Reading the interface of a minibinder against a DUF2867 protein

The target was a DUF2867 domain-containing protein, or possibly one domain of it, and the starting design was a 79-residue minibinder. Every structure and outcome here was computed rather than measured.

Target sequence: MIKVISTHLPSKSTLHDRMKTKDFVDCYSVESNLSPRQAANIITDFPGWARLLVSIRNIVTTPFGLLKEGPKTEDQVGFFPVESDTPTELIAGFNDKHLDFRVSVMTLDGHIYLATWVHPNNLLGRLYLKTIMPFHKLISRDALARVHLGSVKV

Starting binder: MDLSKFSLEELIDMLADILDNWNDALDYFNEYGDEELAYLKLNAYIDAIVKAIADKFAELAYKFFGEKGLKYLYSVTNN

Predicted starting complex, target first:
């Protein structure tokens, strides 16, 4: 049975090294034996409805100059440049005028942990984060359900 | 299911209910113990709700900005 659990960022995650007081952090987990990169590729391959939600967001944010995609790099998962890729944790994301963010995909004890860190740089970044929070949580839970289904087939 | 009768607020609340009860929503669709089928059914339901929300935004764009508003909306959502 697919069971996506809201949990705490594992202490082993290197994401702790960048967190500042009152930054946003959430973490979800699911049972899976996939590697961090295998899971990250599934996580960032958004379903059609999630892509539609992103498009709706772009209507609101384009006049304010928010970046909808990160810089192009040679190593990416989905639209996110990979910052580090180890056997146990992949970190991807970028800094933006309004928000700095990273996602961490980690294997631990037969589970995949998906964590998101966001540092809002200004008031517009805080308002944007607050507005997208429910959608982010929905997308995260859906992504880990797909990670679990991917490991059952492997 | 005809979701066009619901308001934008009601549609957003429906997504919030799925979010808050994600595992229960999966279990609701899991009639035969087929996890993949349960996920596909839930995904289809979420997809329908999000499409209905997009339709409400298209209505607002037309009301306030006419055909130019719809063209702008389509150009942004095409990505």
């Amino acid at each position: 049975m697919i069971k996506v659990i809201s949990t705490h960022l594992p202490s082993k995650s290197t994401l702790h090294d960048r967190m500042k007081t009152k930054d946003f952090v959430d973490c979800y987990s699911v049972e899976s034996n996939l590697s961090p990169r295998q899971a990250a590729n599934i996580i960032t391959d958004f379903p059609g409805w999630a892509r539609l939600l992103v498009s709706i967001r772009n209507i609101v944010t384009t006049p304010f100059g928010l970046l909808k995609e990160g810089p192009k790099t040679e190593d990416q998962v989905g639209f996110f440049p990979v910052e580090s890729d180890t056997p146990t944790e992949l970190i991807a994301g970028f800094n933006d005028k309004h928000l700095d963010f990273r996602v961490s995909v980690m294997t631990l004890d037969g589970h995949i942990y998906l964590a998101t860190w966001v540092h809002p740089n200004n008031l517009l970044g805080r308002l944007y984060l607050k507005t997208i929070m429910p959608f982010h949580k929905l997308i995260s839970r859906d992504a880990l359900a797909r990670v679990h289904l991917g490991s059952v087939k492997v | 299911m005809d979701l066009s009768k619901f308001s934008l607020e009601e549609l957003i609340d429906m997504l919030a209910d799925i979010l808050d009860n994600w595992n229960d929503a999966l279990d609701y669709f899991n009639e035969y113990g087929d996890e993949e089928l349960a996920y596909l059914k839930l995904n289809a339901y979420i997809d329908a709700i999000v499409k209905a929300i997009a339709d409400k935004f298209a209505e607002l764009a037309y009301k306030f900005f006419g055909e130019k508003g719809l063209k702008y909306l389509y150009s942004v959502t095409n990505n």

The binder met the target with three helices. On the first, Leu19 and Trp22 lay against the target helix carrying Leu138 and Arg141, while Asn23 and Leu26 touched the target's N-terminal loop. The second ran from Glu35, beside that loop, through Tyr39, near target Asp142, to Ile46 and Val50, against target Trp49. The third gathered around target Ile59. This design served as the first lead, and each mutation was made in whichever binder led at the time.

1. Here's my read on Y39T: probably a loss in predicted affinity. Tyr39, on the second helix, had hydrogen-bonded to target Asp142 and rested against Ala145, Arg146 and Leu149. The mutant could not be placed reliably on the target, perhaps because threonine was too short to reach those partners.

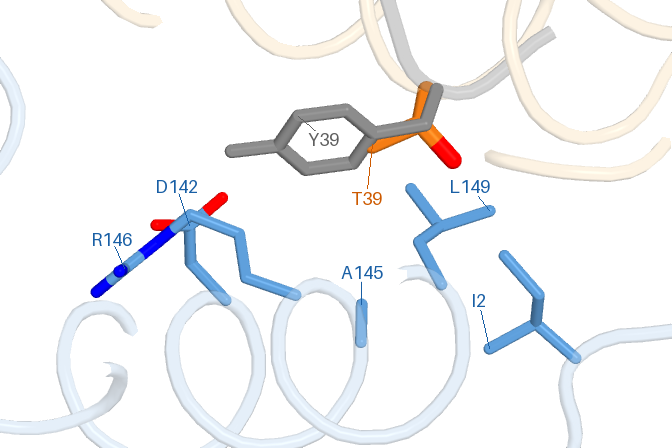
Y39T near target Asp142, Ala145, Arg146 and Leu149, with the old side chain gray, the new one orange and target residues blue. Each close-up shows one of several predicted models, with close polar atoms joined by dashes; the description keeps to bonds found in a majority of the models.

2. The predicted effect of W22Q on binding was unfavorable. Trp22 had spread its rings across target Val4, Leu138, Arg141 and Asp142. With glutamine, no dependable bound arrangement emerged, suggesting that a flexible polar side chain was a poor substitute for a broad aromatic face.

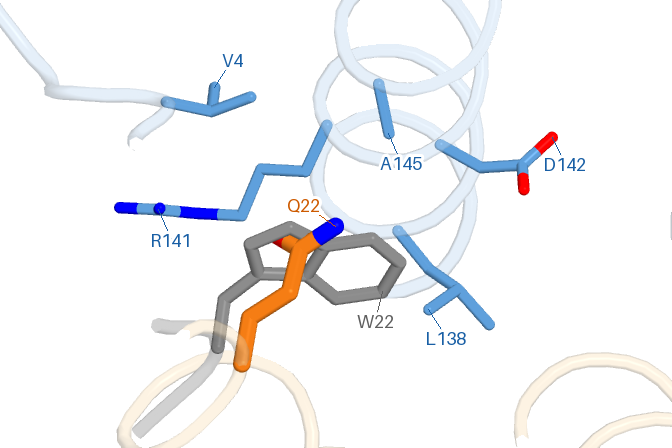
W22Q among target Val4, Leu138, Arg141, Asp142 and Ala145.

3. Following D27Y, the binder was expected to bind about as strongly as before. Asp27, on the first helix, had touched target Met1, whereas tyrosine found no lasting partner. That contact apparently mattered little, and the starting design remained the current lead.

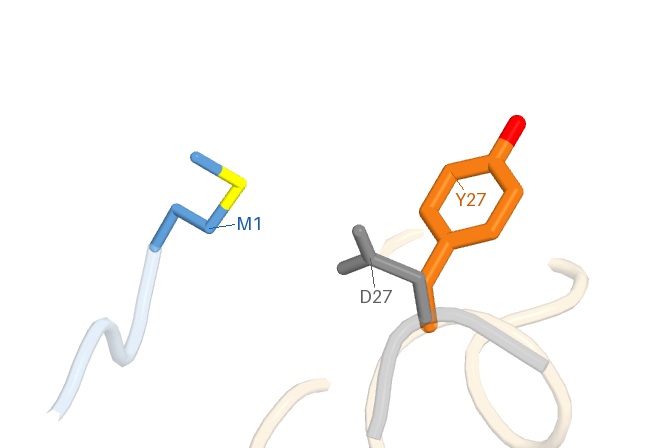
D27Y beside target Met1.

4. My read on L73F was a large gain in predicted affinity, and the mutant became the current lead. Leu73, on the third helix, had touched target Ile59; phenylalanine kept that contact and also reached Ile56. The larger ring probably covered this hydrophobic patch more fully.

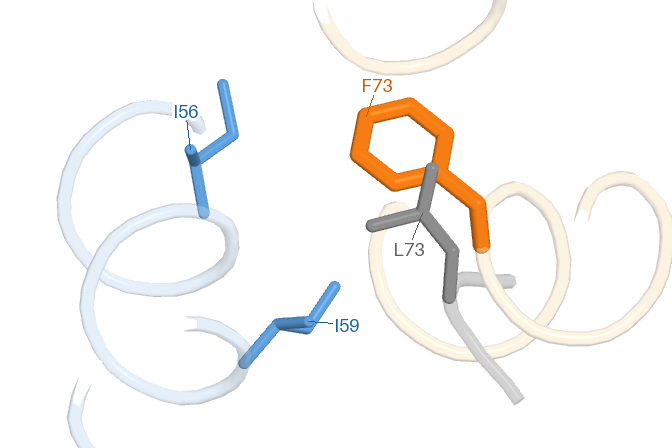
L73F with target Ile56 and Ile59.

5. For N23G, the computed effect on binding was unfavorable. Asn23 had leaned on target Lys3 and hydrogen-bonded to the backbone of Val4. Glycine did neither, and binder Trp22 lost touch with Val4 too, so the asparagine may have helped hold the target's loop in place.

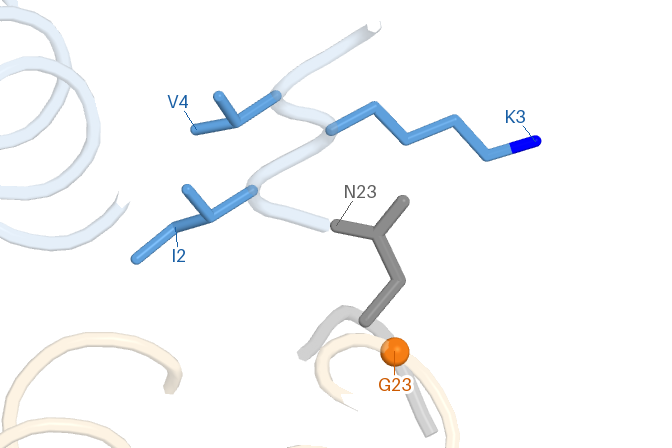
N23G alongside target Ile2, Lys3 and Val4.

6. After E36V, the binder was predicted to bind more strongly, making this the current lead. Glu36, on the second helix, had formed a salt bridge with target Lys153, while valine settled against target Val152. Binder Tyr39 also reached Val152, and binder Asn43 met target Val154. Nonpolar packing may have been worth more here than the charge pair.

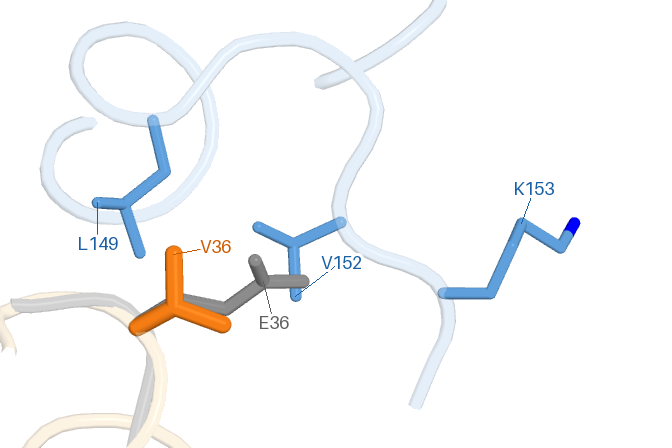
E36V near target Leu149, Val152 and Lys153.

7. I read W22Y as making no real difference to predicted affinity, so tryptophan stayed. Tyrosine retained contact with target Leu138, Arg141 and Ala145 but gave up Val4 and Asp142. Set beside the glutamine result, this suggested that an aromatic ring mattered more than its exact size.

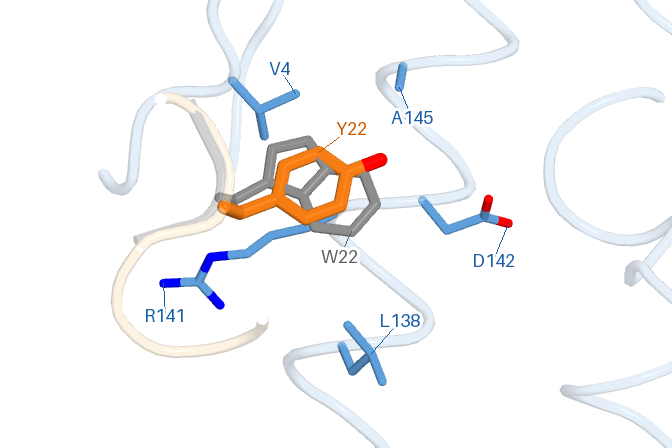
W22Y with target Val4, Leu138, Arg141, Asp142 and Ala145.

8. The modelled effect of E35W on binding was strongly unfavorable. Glu35 had nestled against target Met1 and Ile2 and hydrogen-bonded to their backbone. Tryptophan kept only the packing against Ile2, and the binder's Tyr39 and Asn43 lost target Val152 and Val154. The bulky ring seemed to offer little in return for the missing bonds.

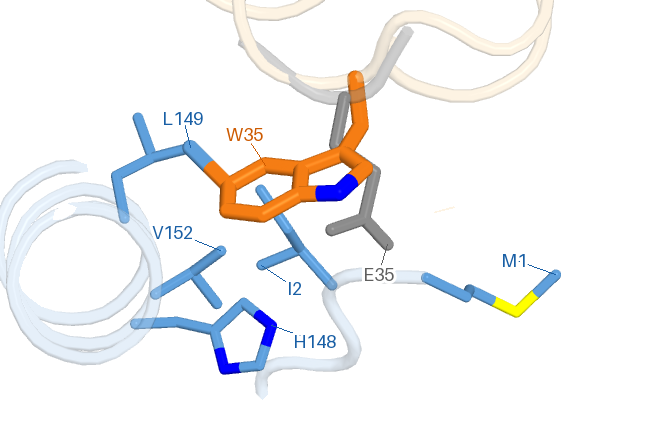
E35W near target Met1, Ile2, His148, Leu149 and Val152.

9. Following E35V, predicted binding was much weaker. Valine still touched target Met1 and Ile2, but its side chain could not hydrogen-bond to them. Binder Trp22, Tyr39 and Asn43 also lost target Ala145, Val152 and Val154, respectively. Simply touching the loop appeared insufficient.

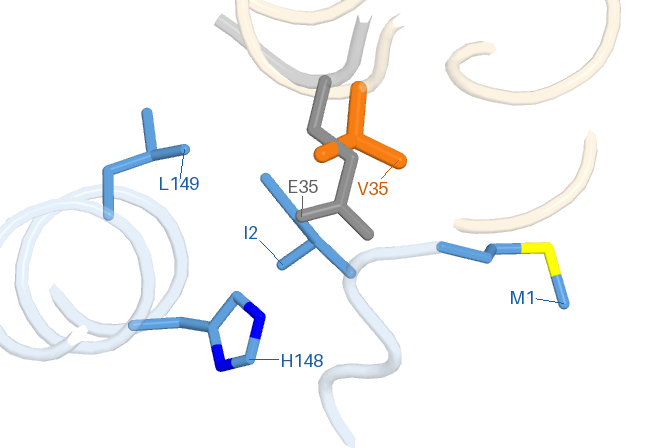
E35V beside target Met1, Ile2, His148 and Leu149.

10. Here's my read on I46W: probably a large loss in computed affinity. Ile46, midway along the second helix, had sat against target Trp49. The mutant had no convincing bound position, possibly because there was no room for another tryptophan.

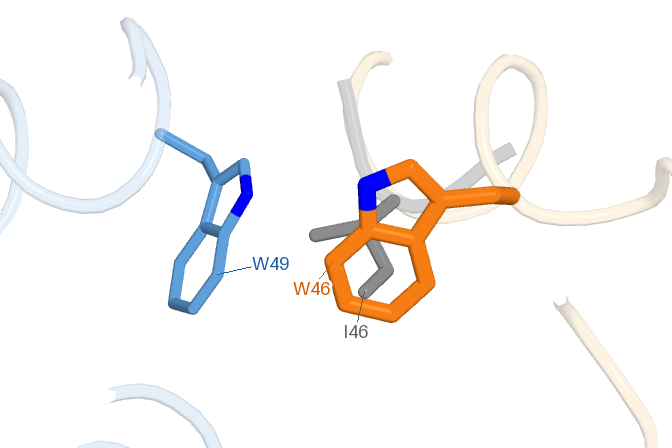
I46W next to target Trp49.

11. L19A had a favorable predicted effect on binding and joined the current lead. Leu19 had contacted target Pro134, Lys137, Leu138 and Arg141. Alanine kept Lys137 and Leu138, and its backbone hydrogen-bonded to Arg141. Binder Ile12 and Leu15 now reached target Phe135, with Leu15 also meeting Leu138, although binder Tyr39 and Asn43 let go of target Val152 and Val154. The smaller side chain probably let the first helix settle closer.

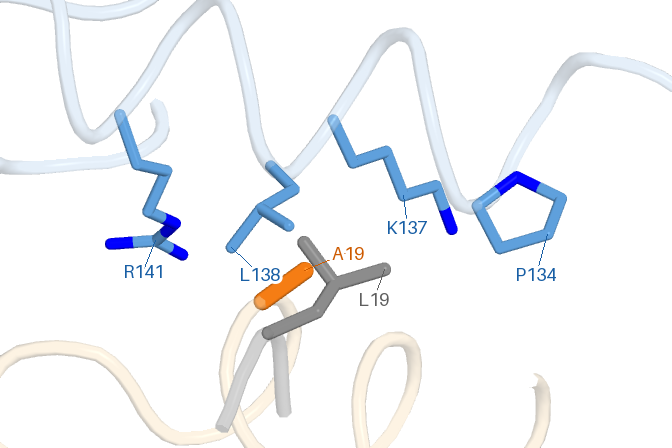
L19A with target Pro134, Lys137, Leu138 and Arg141.

12. With E35F, the binder was expected to hold the target about as strongly as before, and glutamate stayed. The hydrogen bonds to the target's loop disappeared, as did binder Leu26's contact with target Ile2, but phenylalanine lay against target Ile2, His148 and Leu149. That fit may have compensated where tryptophan and valine had not, though those were tried in an earlier lead.

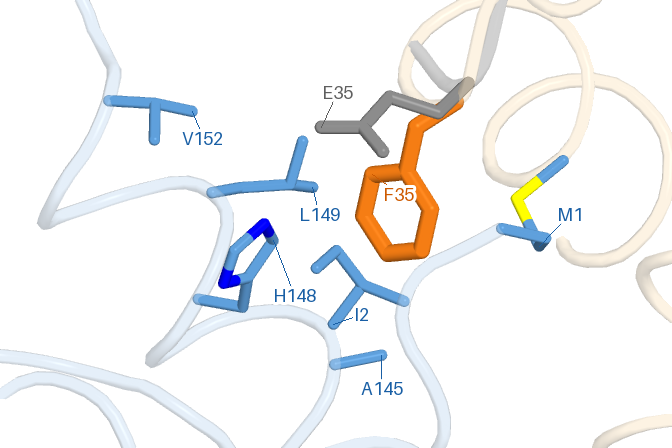
E35F among target Met1, Ile2, His148 and Leu149.

13. My read on K51Y was no real change in predicted affinity, and it was not kept. Lys51, on the second helix, had only grazed target Leu52. Tyrosine made fuller contact, but extra packing at this apparently peripheral position brought no clear benefit.

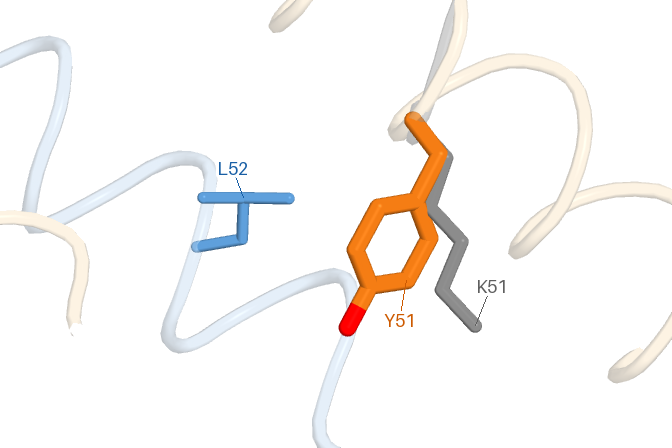
K51Y beside target Leu52.

14. The computed effect of Y39R on binding was neutral, leaving tyrosine in place. Arginine replaced the hydrogen bond to target Asp142 with a salt bridge and still touched Arg146 and Leu149, but brought its positive charge close to that of Arg146. Binder Asn43 gained contacts with target Trp49 and Asp142, while binder Glu35 lost Leu149. Unlike threonine, arginine seemed long enough for the job, with gains and costs roughly cancelling.

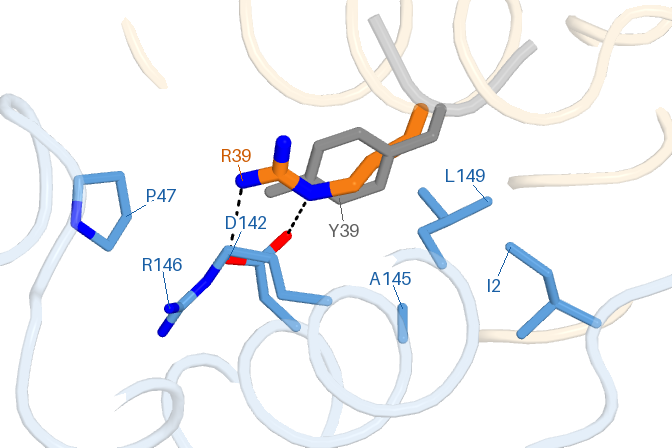
Y39R near target Asp142, Ala145, Arg146 and Leu149.

15. Following L26P, the binder was predicted to bind more weakly. Leu26 had rested on target Ile2, while proline made no consistent contact. New contacts appeared elsewhere, including a hydrogen bond from binder Trp22 to the backbone of Ile2, but binder Asp20 lost its salt bridge to target Lys137, and binder Glu35 lost packing against target Met1 and Leu149. Proline, which lacks a backbone NH, may have distorted the first helix.

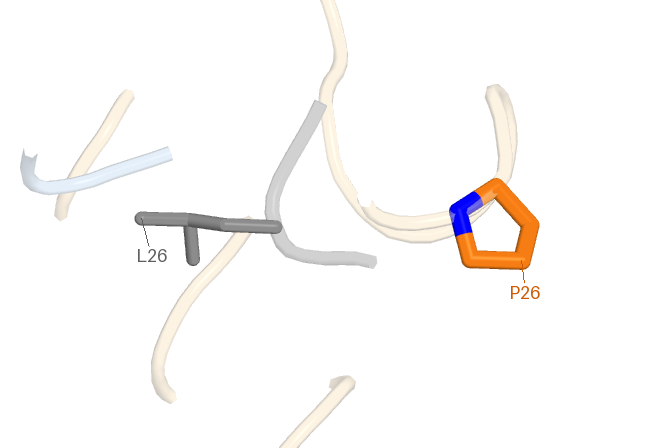
L26P, with the previous binder superimposed on the new pose and no target residue near enough to draw.

16. I read D47M as leaving modelled affinity essentially unchanged, so it was set aside. Asp47 had touched target Trp49 from the second helix. Methionine did so too and added target Gly48, while binder Glu35 lost target Leu149. This position seemed to accept either a charged or a nonpolar side chain.

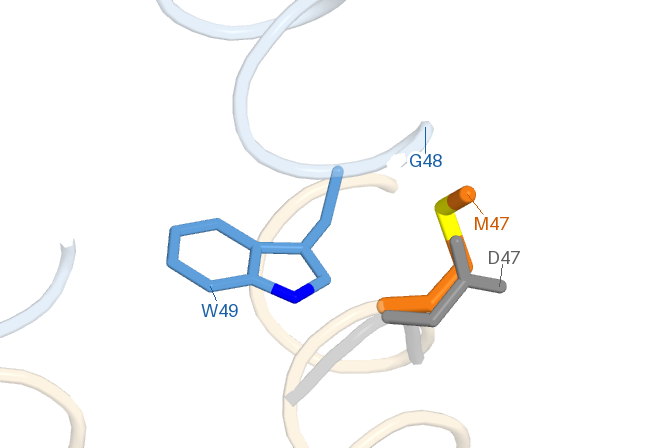
D47M with target Gly48 and Trp49.

17. For V50A, the predicted effect on binding was negligible, and the current lead stood. Val50 had contacted target Trp49, Leu52 and Leu53. Alanine kept all but Leu52, so a methyl group appeared to be enough.

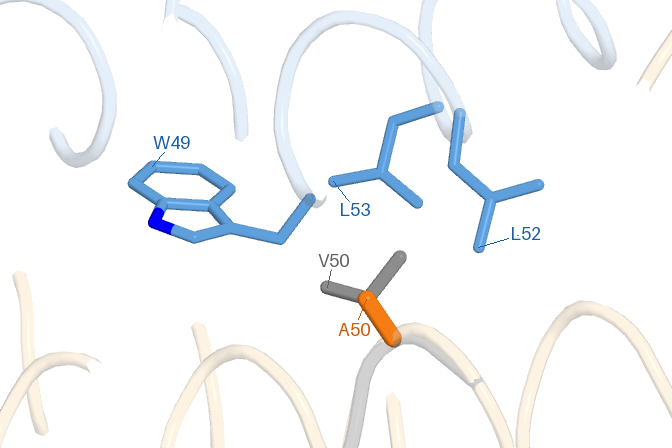
V50A among target Trp49, Leu52 and Leu53.

The best design overall was L19A+E36V+L73F. Its predicted binding was far better than that of the start, and its interface was modelled with confidence.

Final binder: MDLSKFSLEELIDMLADIADNWNDALDYFNEYGDEVLAYLKLNAYIDAIVKAIADKFAELAYKFFGEKGLKYFYSVTNN

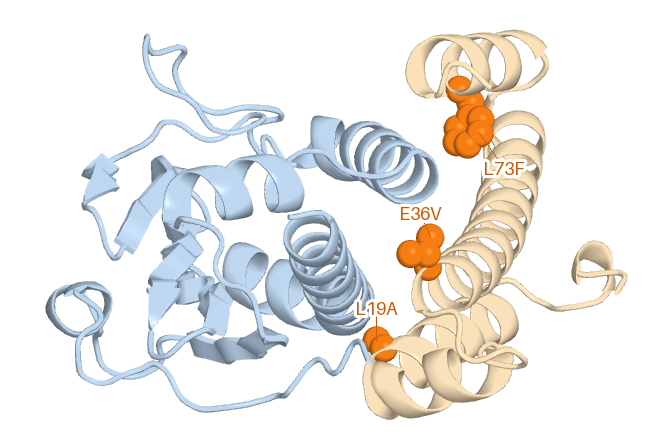
The final complex, with the target pale blue, the binder pale orange and the side chains changed by L19A+E36V+L73F as orange spheres.

So what did this target want from a binder? On the first helix, the predictions favored a small residue at 19, facing target Lys137 and Leu138, and an aromatic ring at 22. They also favored keeping binder Asn23 and Leu26 against the target's N-terminal loop.

On the second helix, they favored glutamate at 35 for its bonds to that loop's backbone, with phenylalanine a comparable alternative. Valine beat glutamate at 36, although its contact with target Val152 was no longer evident in the final model. Position 39 suited a long side chain able to bond with target Asp142, and 46 suited isoleucine against target Trp49. On the third helix, phenylalanine was preferred at 73, across target Ile56 and Ile59.

Binder positions 27, 47, 50 and 51 tolerated the mutations tried. The predictions argued against glutamine at 22, glycine at 23, proline at 26, tryptophan or valine at 35, threonine at 39 and tryptophan at 46.